The binder covers a mixed surface of its target, a DUF4176 domain-containing protein from Bacillota: the edge of a beta strand, a neighbouring helical face, and the loop that follows the helix. The starting design is an 82-residue minibinder. Every structure and binding verdict here comes from computation, not from experiment.

Target sequence: MNVLPLGSVIRLKDGEQKIMIISRVPLYNNEGTIGYFDYAGCLYPQGQNSQMTYFFNHEDIEEIYFTGYVDEMEKEFLKQYELQKDKIKYPKLKIKAD

Starting binder: SEKRVIYVNGTRFDLTLERKEYSLDIYAYVEDDGLEFLFFARIFDNGDYFIMLGDYDKFSFEVMLEMKDEFVEVVERIKAEL

Predicted complex (target, then binder):
């Protein structure tokens, strides 16, 4: 899987709203079960000020409108993520199906 | 708002706890070398929460994973006070 850079703009399979990726590997606790998602995002173009935060995985993406900026620091993040993602001791969560 | 100081893996974090209408928001700052980055957590009134962690290039990815684990412990302790 190619983890998307920060600033990427996407749409989810069951949604119409554009979402901008602002965090990778966020943790989420739902009813006492702690896990992680691939991404957290905010509404595009409203930004983080909307107070809406979306949690989702790469497989939940229907369309990628924009792929964010990739510099050498981003390449190093992706390399280390791929090498060490199996050390994440929390389960990967899934979006509940409607 | 409430302020706290914690140490995570030998690094000092300054926490600001901010009560919102339906949540308690926690901002964590690292000011040790004049750089700031944000760990953010939101504890909803129903007890659910999330944690968004910024990347900080002064730590290895393994250290960042350990910090995530320790920050979960911090959030759980704060949640238990509610």
């Amino acid at each position: 899987m190619n983890v998307l850079p920060l600033g990427s703009v996407i749409r989810l399979k069951d949604g119409e709203q554009k979402i901008m990726i602002i965090s990778r590997v966020p943790l989420y606790n739902n009813e006492g079960t702690i896990g992680y998602f691939d991404y957290a995002g905010c509404l595009y173009p409203q930004g983080q000020n909307s107070q809406m935060t979306y949690f989702f995985n790469h497989e939940d993406i229907e369309e990628i409108y924009f792929t964010g900026y990739v510099d050498e620091m981003e390449k190093e993040f992706l390399k280390q993520y791929e090498l060490q993602k199996d050390k994440i001791k929390y389960p990967k969560l899934k979006i509940k199906a409607d | 708002s409430e302020k706290r100081v914690i140490y995570v893996n030998g690094t000092r974090f300054d926490l600001t706890l901010e009560r919102k209408e339906y949540s308690l928001d926690i901002y964590a700052y690292v000011e040790d070398d004049g750089l700031e980055f944000l760990f953010f957590a939101r504890i909803f009134d129903n007890g659910d929460y999330f944690i968004m962690l910024g990347d900080y290039d002064k730590f290895s990815f393994e250290v960042m994973l350990e910090m995530k684990d320790e920050f979960v412990e911090v959030v759980e302790r704060i949640k238990a006070e509610l």

The binder's fifth strand pairs with the target through backbone hydrogen bonds, from Tyr49 to target Asn29 and from Ile51 to target Leu27. Its first helix lies against target residues including Phe77, Tyr81, Ile88 and Tyr90. Each mutant is made from the running best, initially the starting binder, and only improvements carry forward.

The first mutant changes phenylalanine 50 to tyrosine, at a fifth-strand position resting against target Tyr28, Thr53 and Phe55. Relative to the running best, this strengthens the predicted association. The ring keeps all three neighbours and adds a hydrogen bond to Thr53, so the hydroxyl plausibly supplies a polar contact without sacrificing packing. Tyr50 is kept.

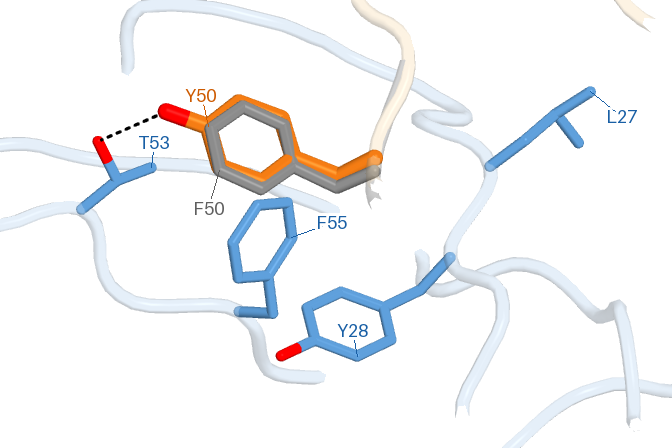
Phenylalanine 50 (old side chain, gray) to tyrosine (new, orange), with target Leu27, Tyr28, Thr53 and Phe55 in blue. Throughout, dashed lines are the polar contacts of just the one model drawn; some don't hold up in repeat predictions, and the text doesn't count them.

Next is phenylalanine 61 to asparagine, in the binder's helix, where the ring sits among target Phe77, Gln80, Tyr81 and Gln84. Here's the deal with this mutant: it is predicted to bind worse. Asn61 only grazes Gln84, and binder Leu65 loses target Ile88. A small amide probably cannot cover this broad, partly aromatic patch. Phe61 stays.

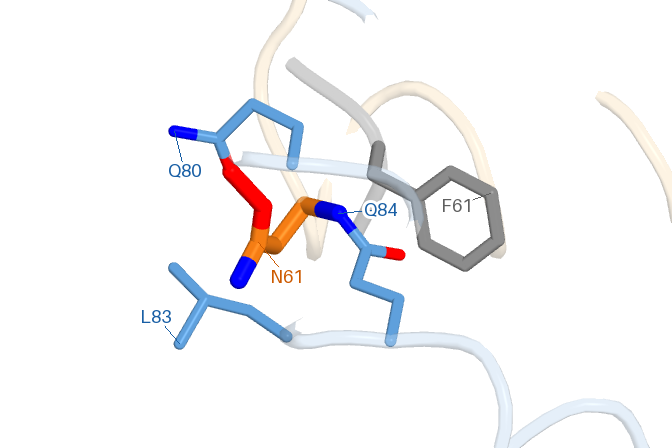
Phenylalanine 61 to asparagine near target Gln80, Leu83 and Gln84, with the old binder overlaid on the new pose.

Two helix substitutions come together, glutamate 62 to glutamine and valine 72 to serine. The originals touch target Gln84 and Ile34, respectively. With this pair, the binder is expected to bind less avidly. Both replacements make only glancing contact. Losing valine's hydrophobic packing is a reasonable suspect, but the effect cannot be separated from removing glutamate's charge.

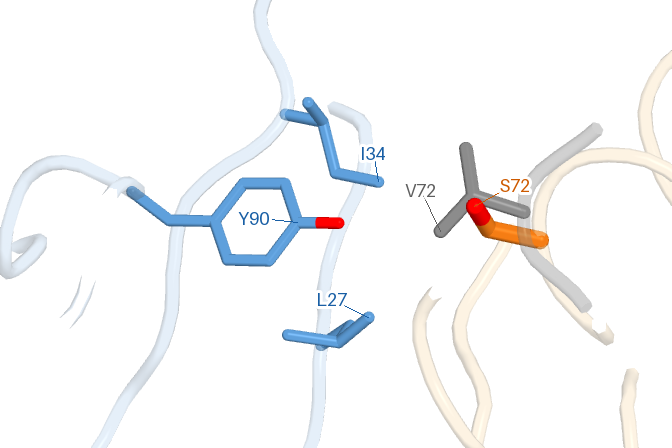
Valine 72 to serine, with target Leu27, Ile34 and Tyr90.

Another pair is tyrosine 49 to leucine and valine 72 to leucine. Both old side chains lean on target Ile34, and the tyrosine also lies against Asn29. Think of this as a large downgrade to predicted binding. Leu49 keeps its backbone hydrogen bond but loses Ile34, while Leu72 reaches target Ile34 and Tyr90. Binder Asp48 also loses target Asn30. The missing ring may be the problem, though neither substitution is tested alone.

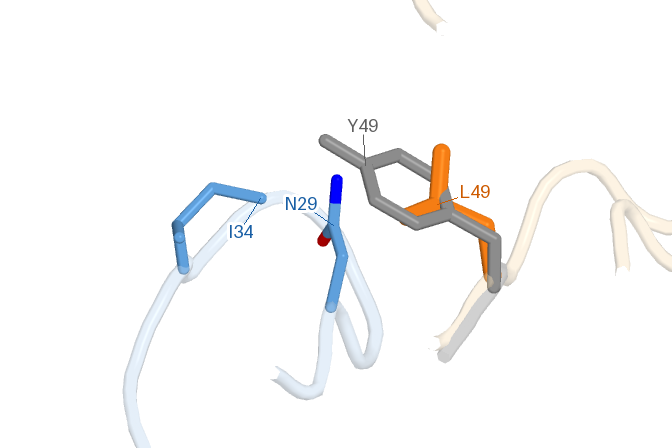
Tyrosine 49 to leucine, with target Asn29 and Ile34.

Methionine 64 to phenylalanine alters a helix position with no consistent target contact. The effect on modelled target engagement is an improvement. Phe64 settles against target Val25, Leu27 and Ile88, suggesting that the rigid ring fills a hydrophobic patch the flexible methionine leaves open. Nearby, binder Lys68 shifts from target Val25 and Leu27 to Ile88 and Tyr90. Phe64 joins the running best.

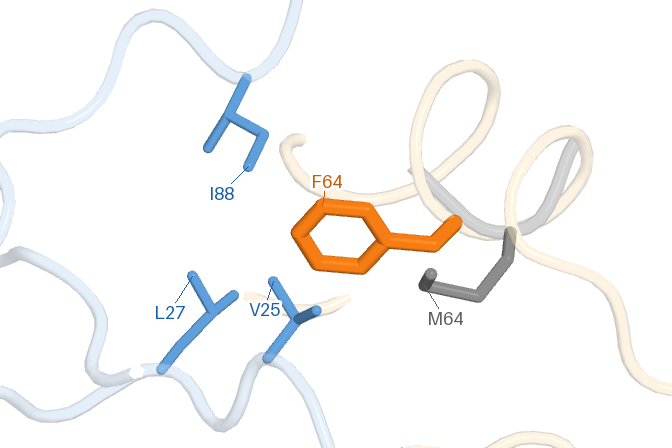
Methionine 64 to phenylalanine, with target Val25, Leu27 and Ile88.

On the fifth strand, aspartate 48 to asparagine replaces a residue that touches target Asn30 and hydrogen-bonds to the backbone of Glu31. Relative to the running best, the predicted association is essentially unaltered. The similarly shaped amide preserves both contacts and adds a hydrogen bond to Asn30, apparently for little net benefit. Asp48 stays.

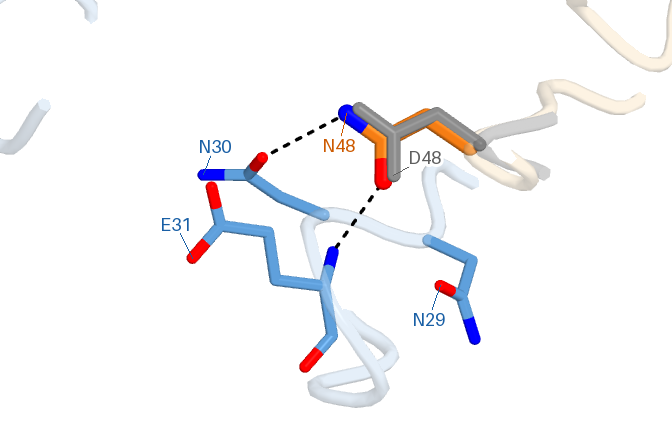
Aspartate 48 to asparagine, with target Asn29, Asn30 and Glu31.

The next mutant combines tyrosine 49 to tryptophan with lysine 68 to glutamine. At this point the tyrosine contacts target Asn29, and the lysine contacts Ile88 and Tyr90. The upshot is that it is predicted to bind better. Trp49 retains the strand pairing and spreads across target Leu27, Asn29 and Ile34. Gln68 lies along the target loop and hydrogen-bonds to the backbone of target Lys87 and Lys89, while binder Asp69 gains a salt bridge to that same Lys89. Broader ring packing and a well-placed amide could both contribute, and both substitutions carry forward.

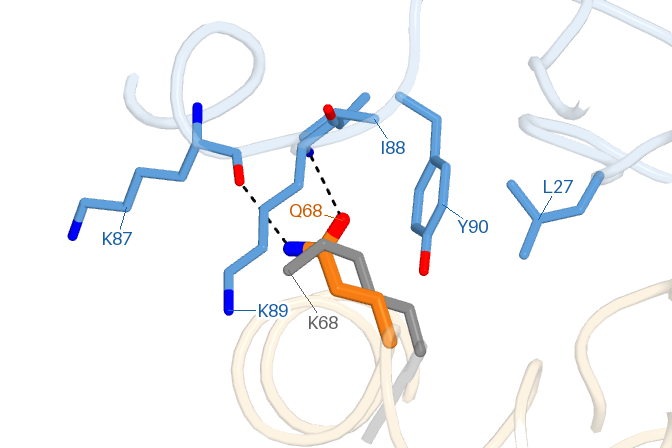
Lysine 68 to glutamine, with target Leu27, Lys87, Ile88, Lys89 and Tyr90.

Aspartate 48 to asparagine comes up again in this new background, where the aspartate touches target Asn29 as well as Asn30 and Glu31. With it, the binder is expected to bind much as before. The extra hydrogen bond to Asn30 reappears, perhaps merely replacing one with water. The substitution is not kept.

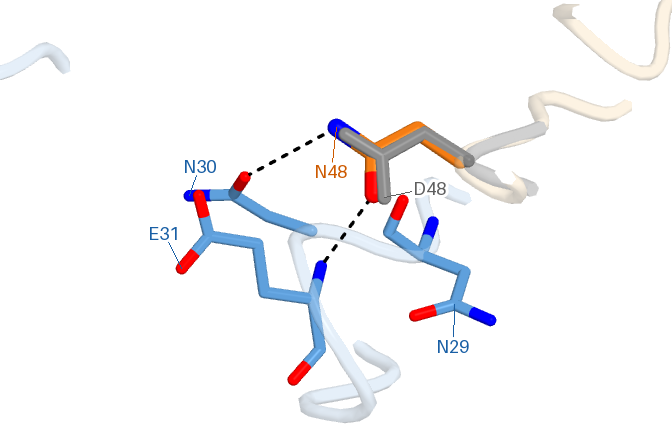
Aspartate 48 to asparagine, beside target Asn29, Asn30 and Glu31.

Serine 23 to alanine falls on the binder's third strand, with no lasting target contact. Think of it as neutral for predicted binding. Alanine makes no steady contact either, which probably explains the indifference, and the running best stands.

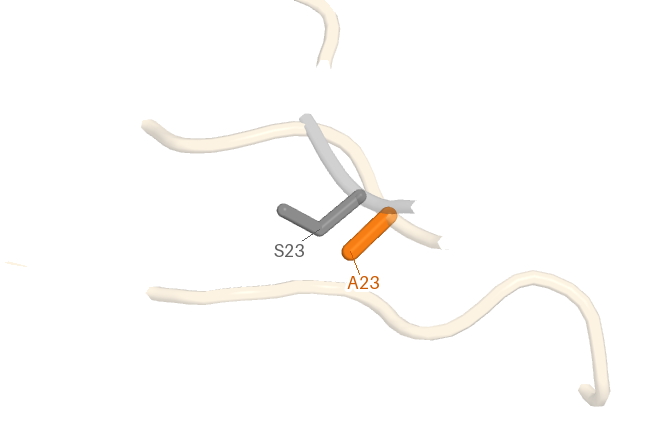
Serine 23 to alanine, with no target residue near enough to draw.

Lysine 58 to asparagine changes a binder loop residue that has no regular partner on the target. Computed engagement is comparable to the running best. Asn58 picks up target Glu76 while binder Phe61 loses target Gln84, possibly an even trade.

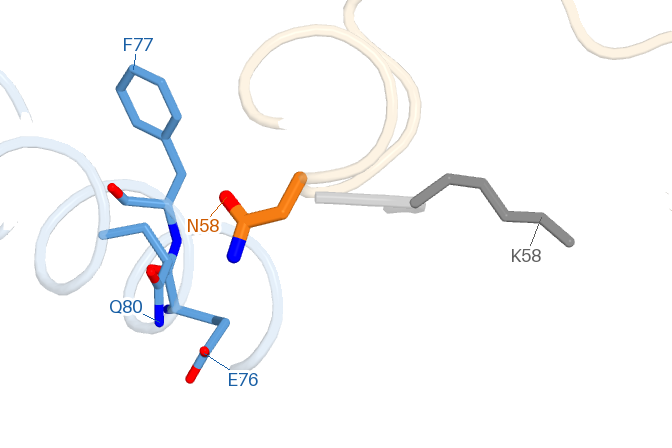
Lysine 58 to asparagine near target Glu76, Phe77 and Gln80, with the old binder overlaid on the new pose.

Valine 72 to methionine lengthens a helix side chain that now rests on target Tyr90. Relative to the running best, this leaves the predicted association about the same. Met72 also reaches target Leu27, but binder Phe64 loses that residue, and binder Phe61 loses target Val25 and Phe77. With some gains elsewhere, the packing seems mostly redistributed. Val72 stays.

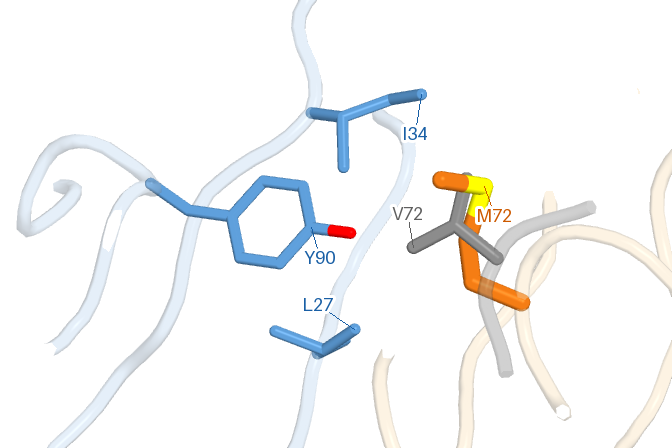
Valine 72 to methionine, with target Leu27, Ile34 and Tyr90.

Leucine 35 to serine, on the fourth strand, arrives with aspartate 55 to glycine, in a loop. Neither original steadily touches the target. Here's how this one goes: it is predicted to bind worse. The replacements make no steady contact either, so the contacts do not explain the result. Poorer internal packing or a looser loop is conceivable.

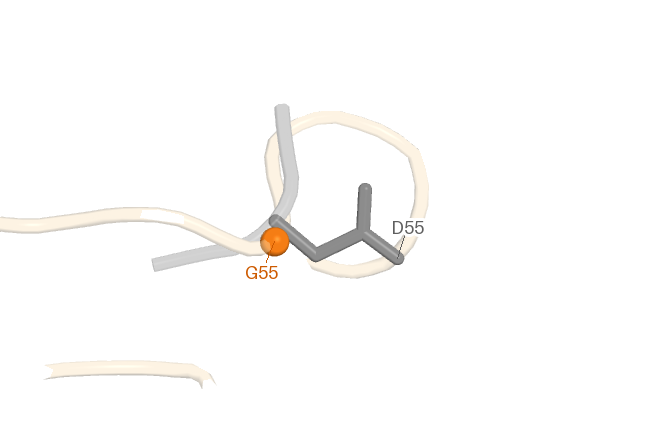
Aspartate 55 to glycine, with no target residue within drawing range.

Aspartate 48 to serine is paired with glutamine 68 to tryptophan. The aspartate contacts target Asn29, Asn30 and Glu31, and the glutamine runs along target Lys87 through Tyr90. With these two, the binder is expected to bind far less avidly. Ser48 loses the hydrogen bond to Glu31 and hardly reaches the asparagines. Trp68 rests against target Val25, Leu27, Ile88 and Tyr90 but drops the hydrogen bonds to the target backbone, while binder Trp49 and Phe64 both lose Leu27. Lost hydrogen bonds and crowding by the big ring may both count, and the blame cannot be divided.

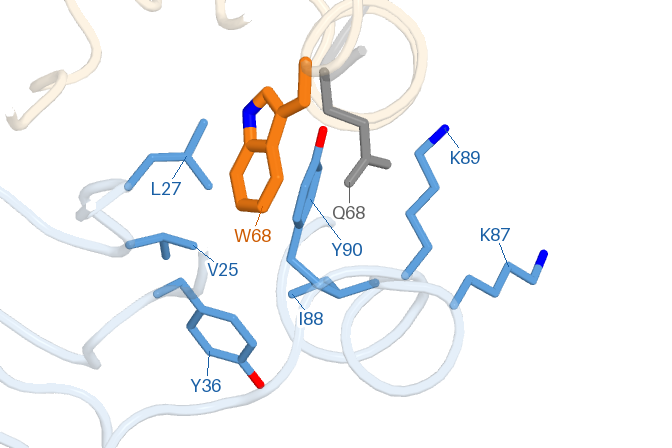
Glutamine 68 to tryptophan, with target Val25, Leu27, Tyr36, Lys87, Ile88, Lys89 and Tyr90.

Aspartate 57 to methionine changes a loop residue that just brushes target Met73. Count it as a downgrade to modelled binding. Met57 still only skims that residue, while binder Phe61 and Phe64 lose hydrophobic contacts and binder Asp55 comes close to target Glu74. Lost packing and repulsion between those two acids may outweigh the contacts gained along the fifth strand.

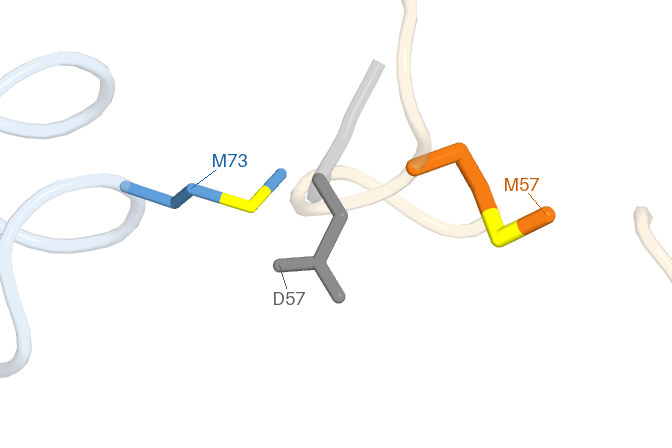
Aspartate 57 to methionine, with target Met73.

Lysine 58 to serine revisits the loop position where the lysine has no steady target partner. Predicted engagement is on a par with the running best. Ser58 meets target Glu76 and Gln80, while binder Phe64 loses target Ile88. As with asparagine, the new contacts seem to bring little net gain, and Lys58 stays.

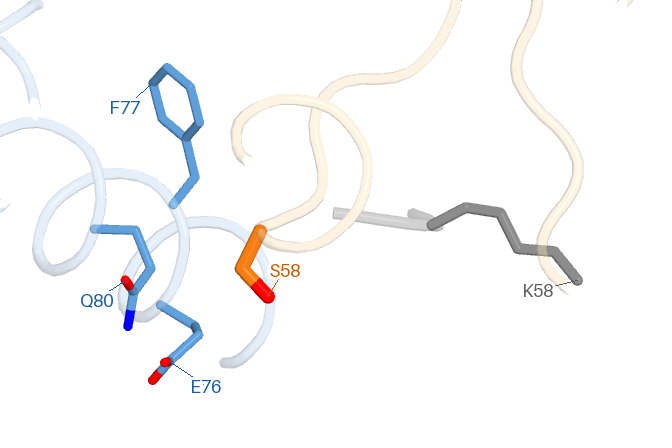
Lysine 58 to serine near target Glu76, Phe77 and Gln80, with the old binder overlaid on the new pose.

Threonine 16 to isoleucine, on the second strand, comes with serine 60 to aspartate, in the helix. Neither original is in regular contact with the target. Relative to the running best, the computed association is about the same. The new side chains find no lasting partner either, which is probably why little changes.

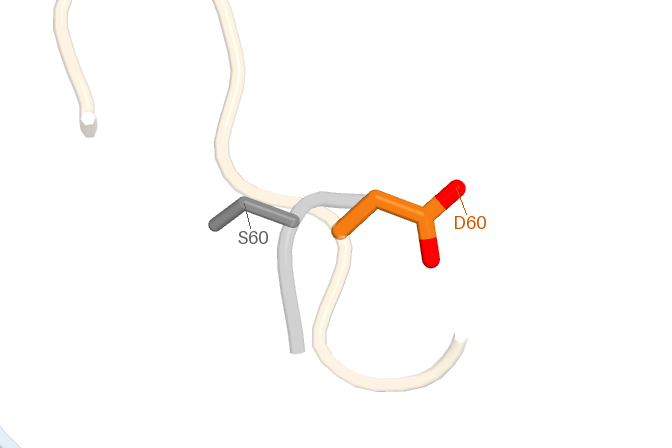
Serine 60 to aspartate, with no target residue close enough to show.

Glutamine 68 to arginine replaces the amide that hydrogen-bonds to the backbone of target Lys87 and Lys89 and lies against Ile88 and Tyr90. The story here is that the mutant is predicted to bind far worse. Arg68 leaves that stretch for target Leu27 and the backbone of Val25. Binder Trp49 loses Leu27, and binder Phe61 loses target Val25 and Ile88. The longer, positive side chain probably fits poorly beside the two target lysines and disturbs the neighbouring rings. Gln68 stays.

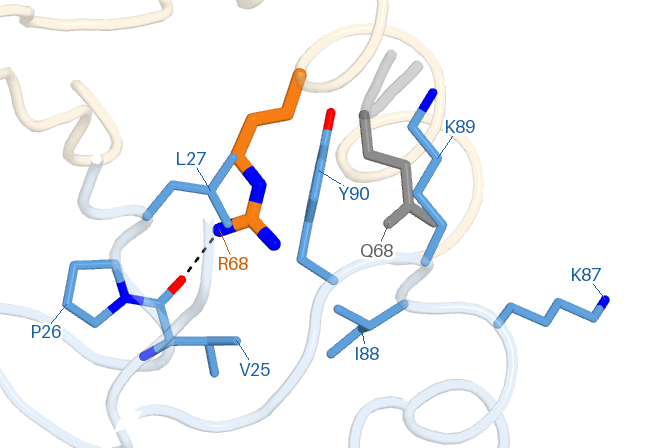
Glutamine 68 to arginine, with target Val25, Pro26, Leu27, Lys87, Ile88, Lys89 and Tyr90.

The best design overall carries tyrosine 49 to tryptophan, phenylalanine 50 to tyrosine, methionine 64 to phenylalanine and lysine 68 to glutamine. It is predicted to bind far better than the starting binder, and its interface is modelled with confidence.

Final binder: SEKRVIYVNGTRFDLTLERKEYSLDIYAYVEDDGLEFLFFARIFDNGDWYIMLGDYDKFSFEVFLEMQDEFVEVVERIKAEL

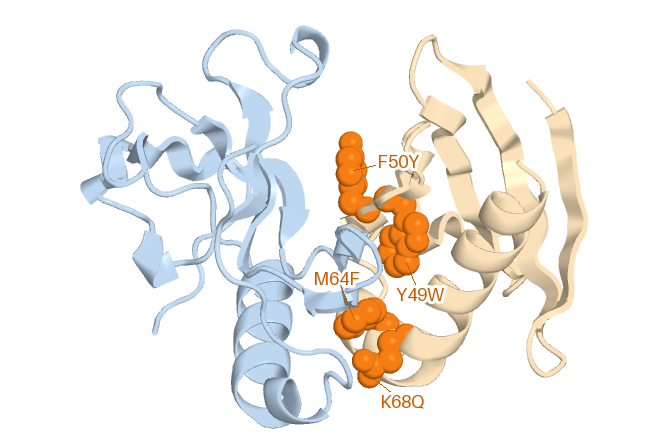
The whole final complex, with the target in pale blue, the binder in pale orange and the side chains that differ from the start as orange spheres.

So what does this target want? The predictions favor a strand that pairs with target Leu27 and Asn29 and carries aromatic side chains: a broad ring at binder position 49, reaching target Ile34, and tyrosine at 50, against target Tyr28 and Phe55, although its hydrogen bond to Thr53 does not persist in the final model. Position 48 takes aspartate or asparagine, either of which reaches the backbone of target Glu31.

On the binder's helix, they favor phenylalanine at 61, against target Phe77 and Tyr81, and at 64, against target Leu27 and Ile88. Glutamine at 68 suits the target backbone at Lys87 and Lys89, with binder Asp69 pairing with the charge of Lys89, and valine or methionine at 72 covers target Tyr90. Binder positions 16, 23, 58 and 60 tolerate the substitutions tried. The predictions argue against a small polar residue at 61, arginine at 68 and methionine at 57. Less certainly, since these come in pairs, they also argue against losing the ring at 49, serine at 48 or 72, tryptophan at 68, and replacing binder Leu35 and Asp55 with serine and glycine, even though neither steadily touches the target.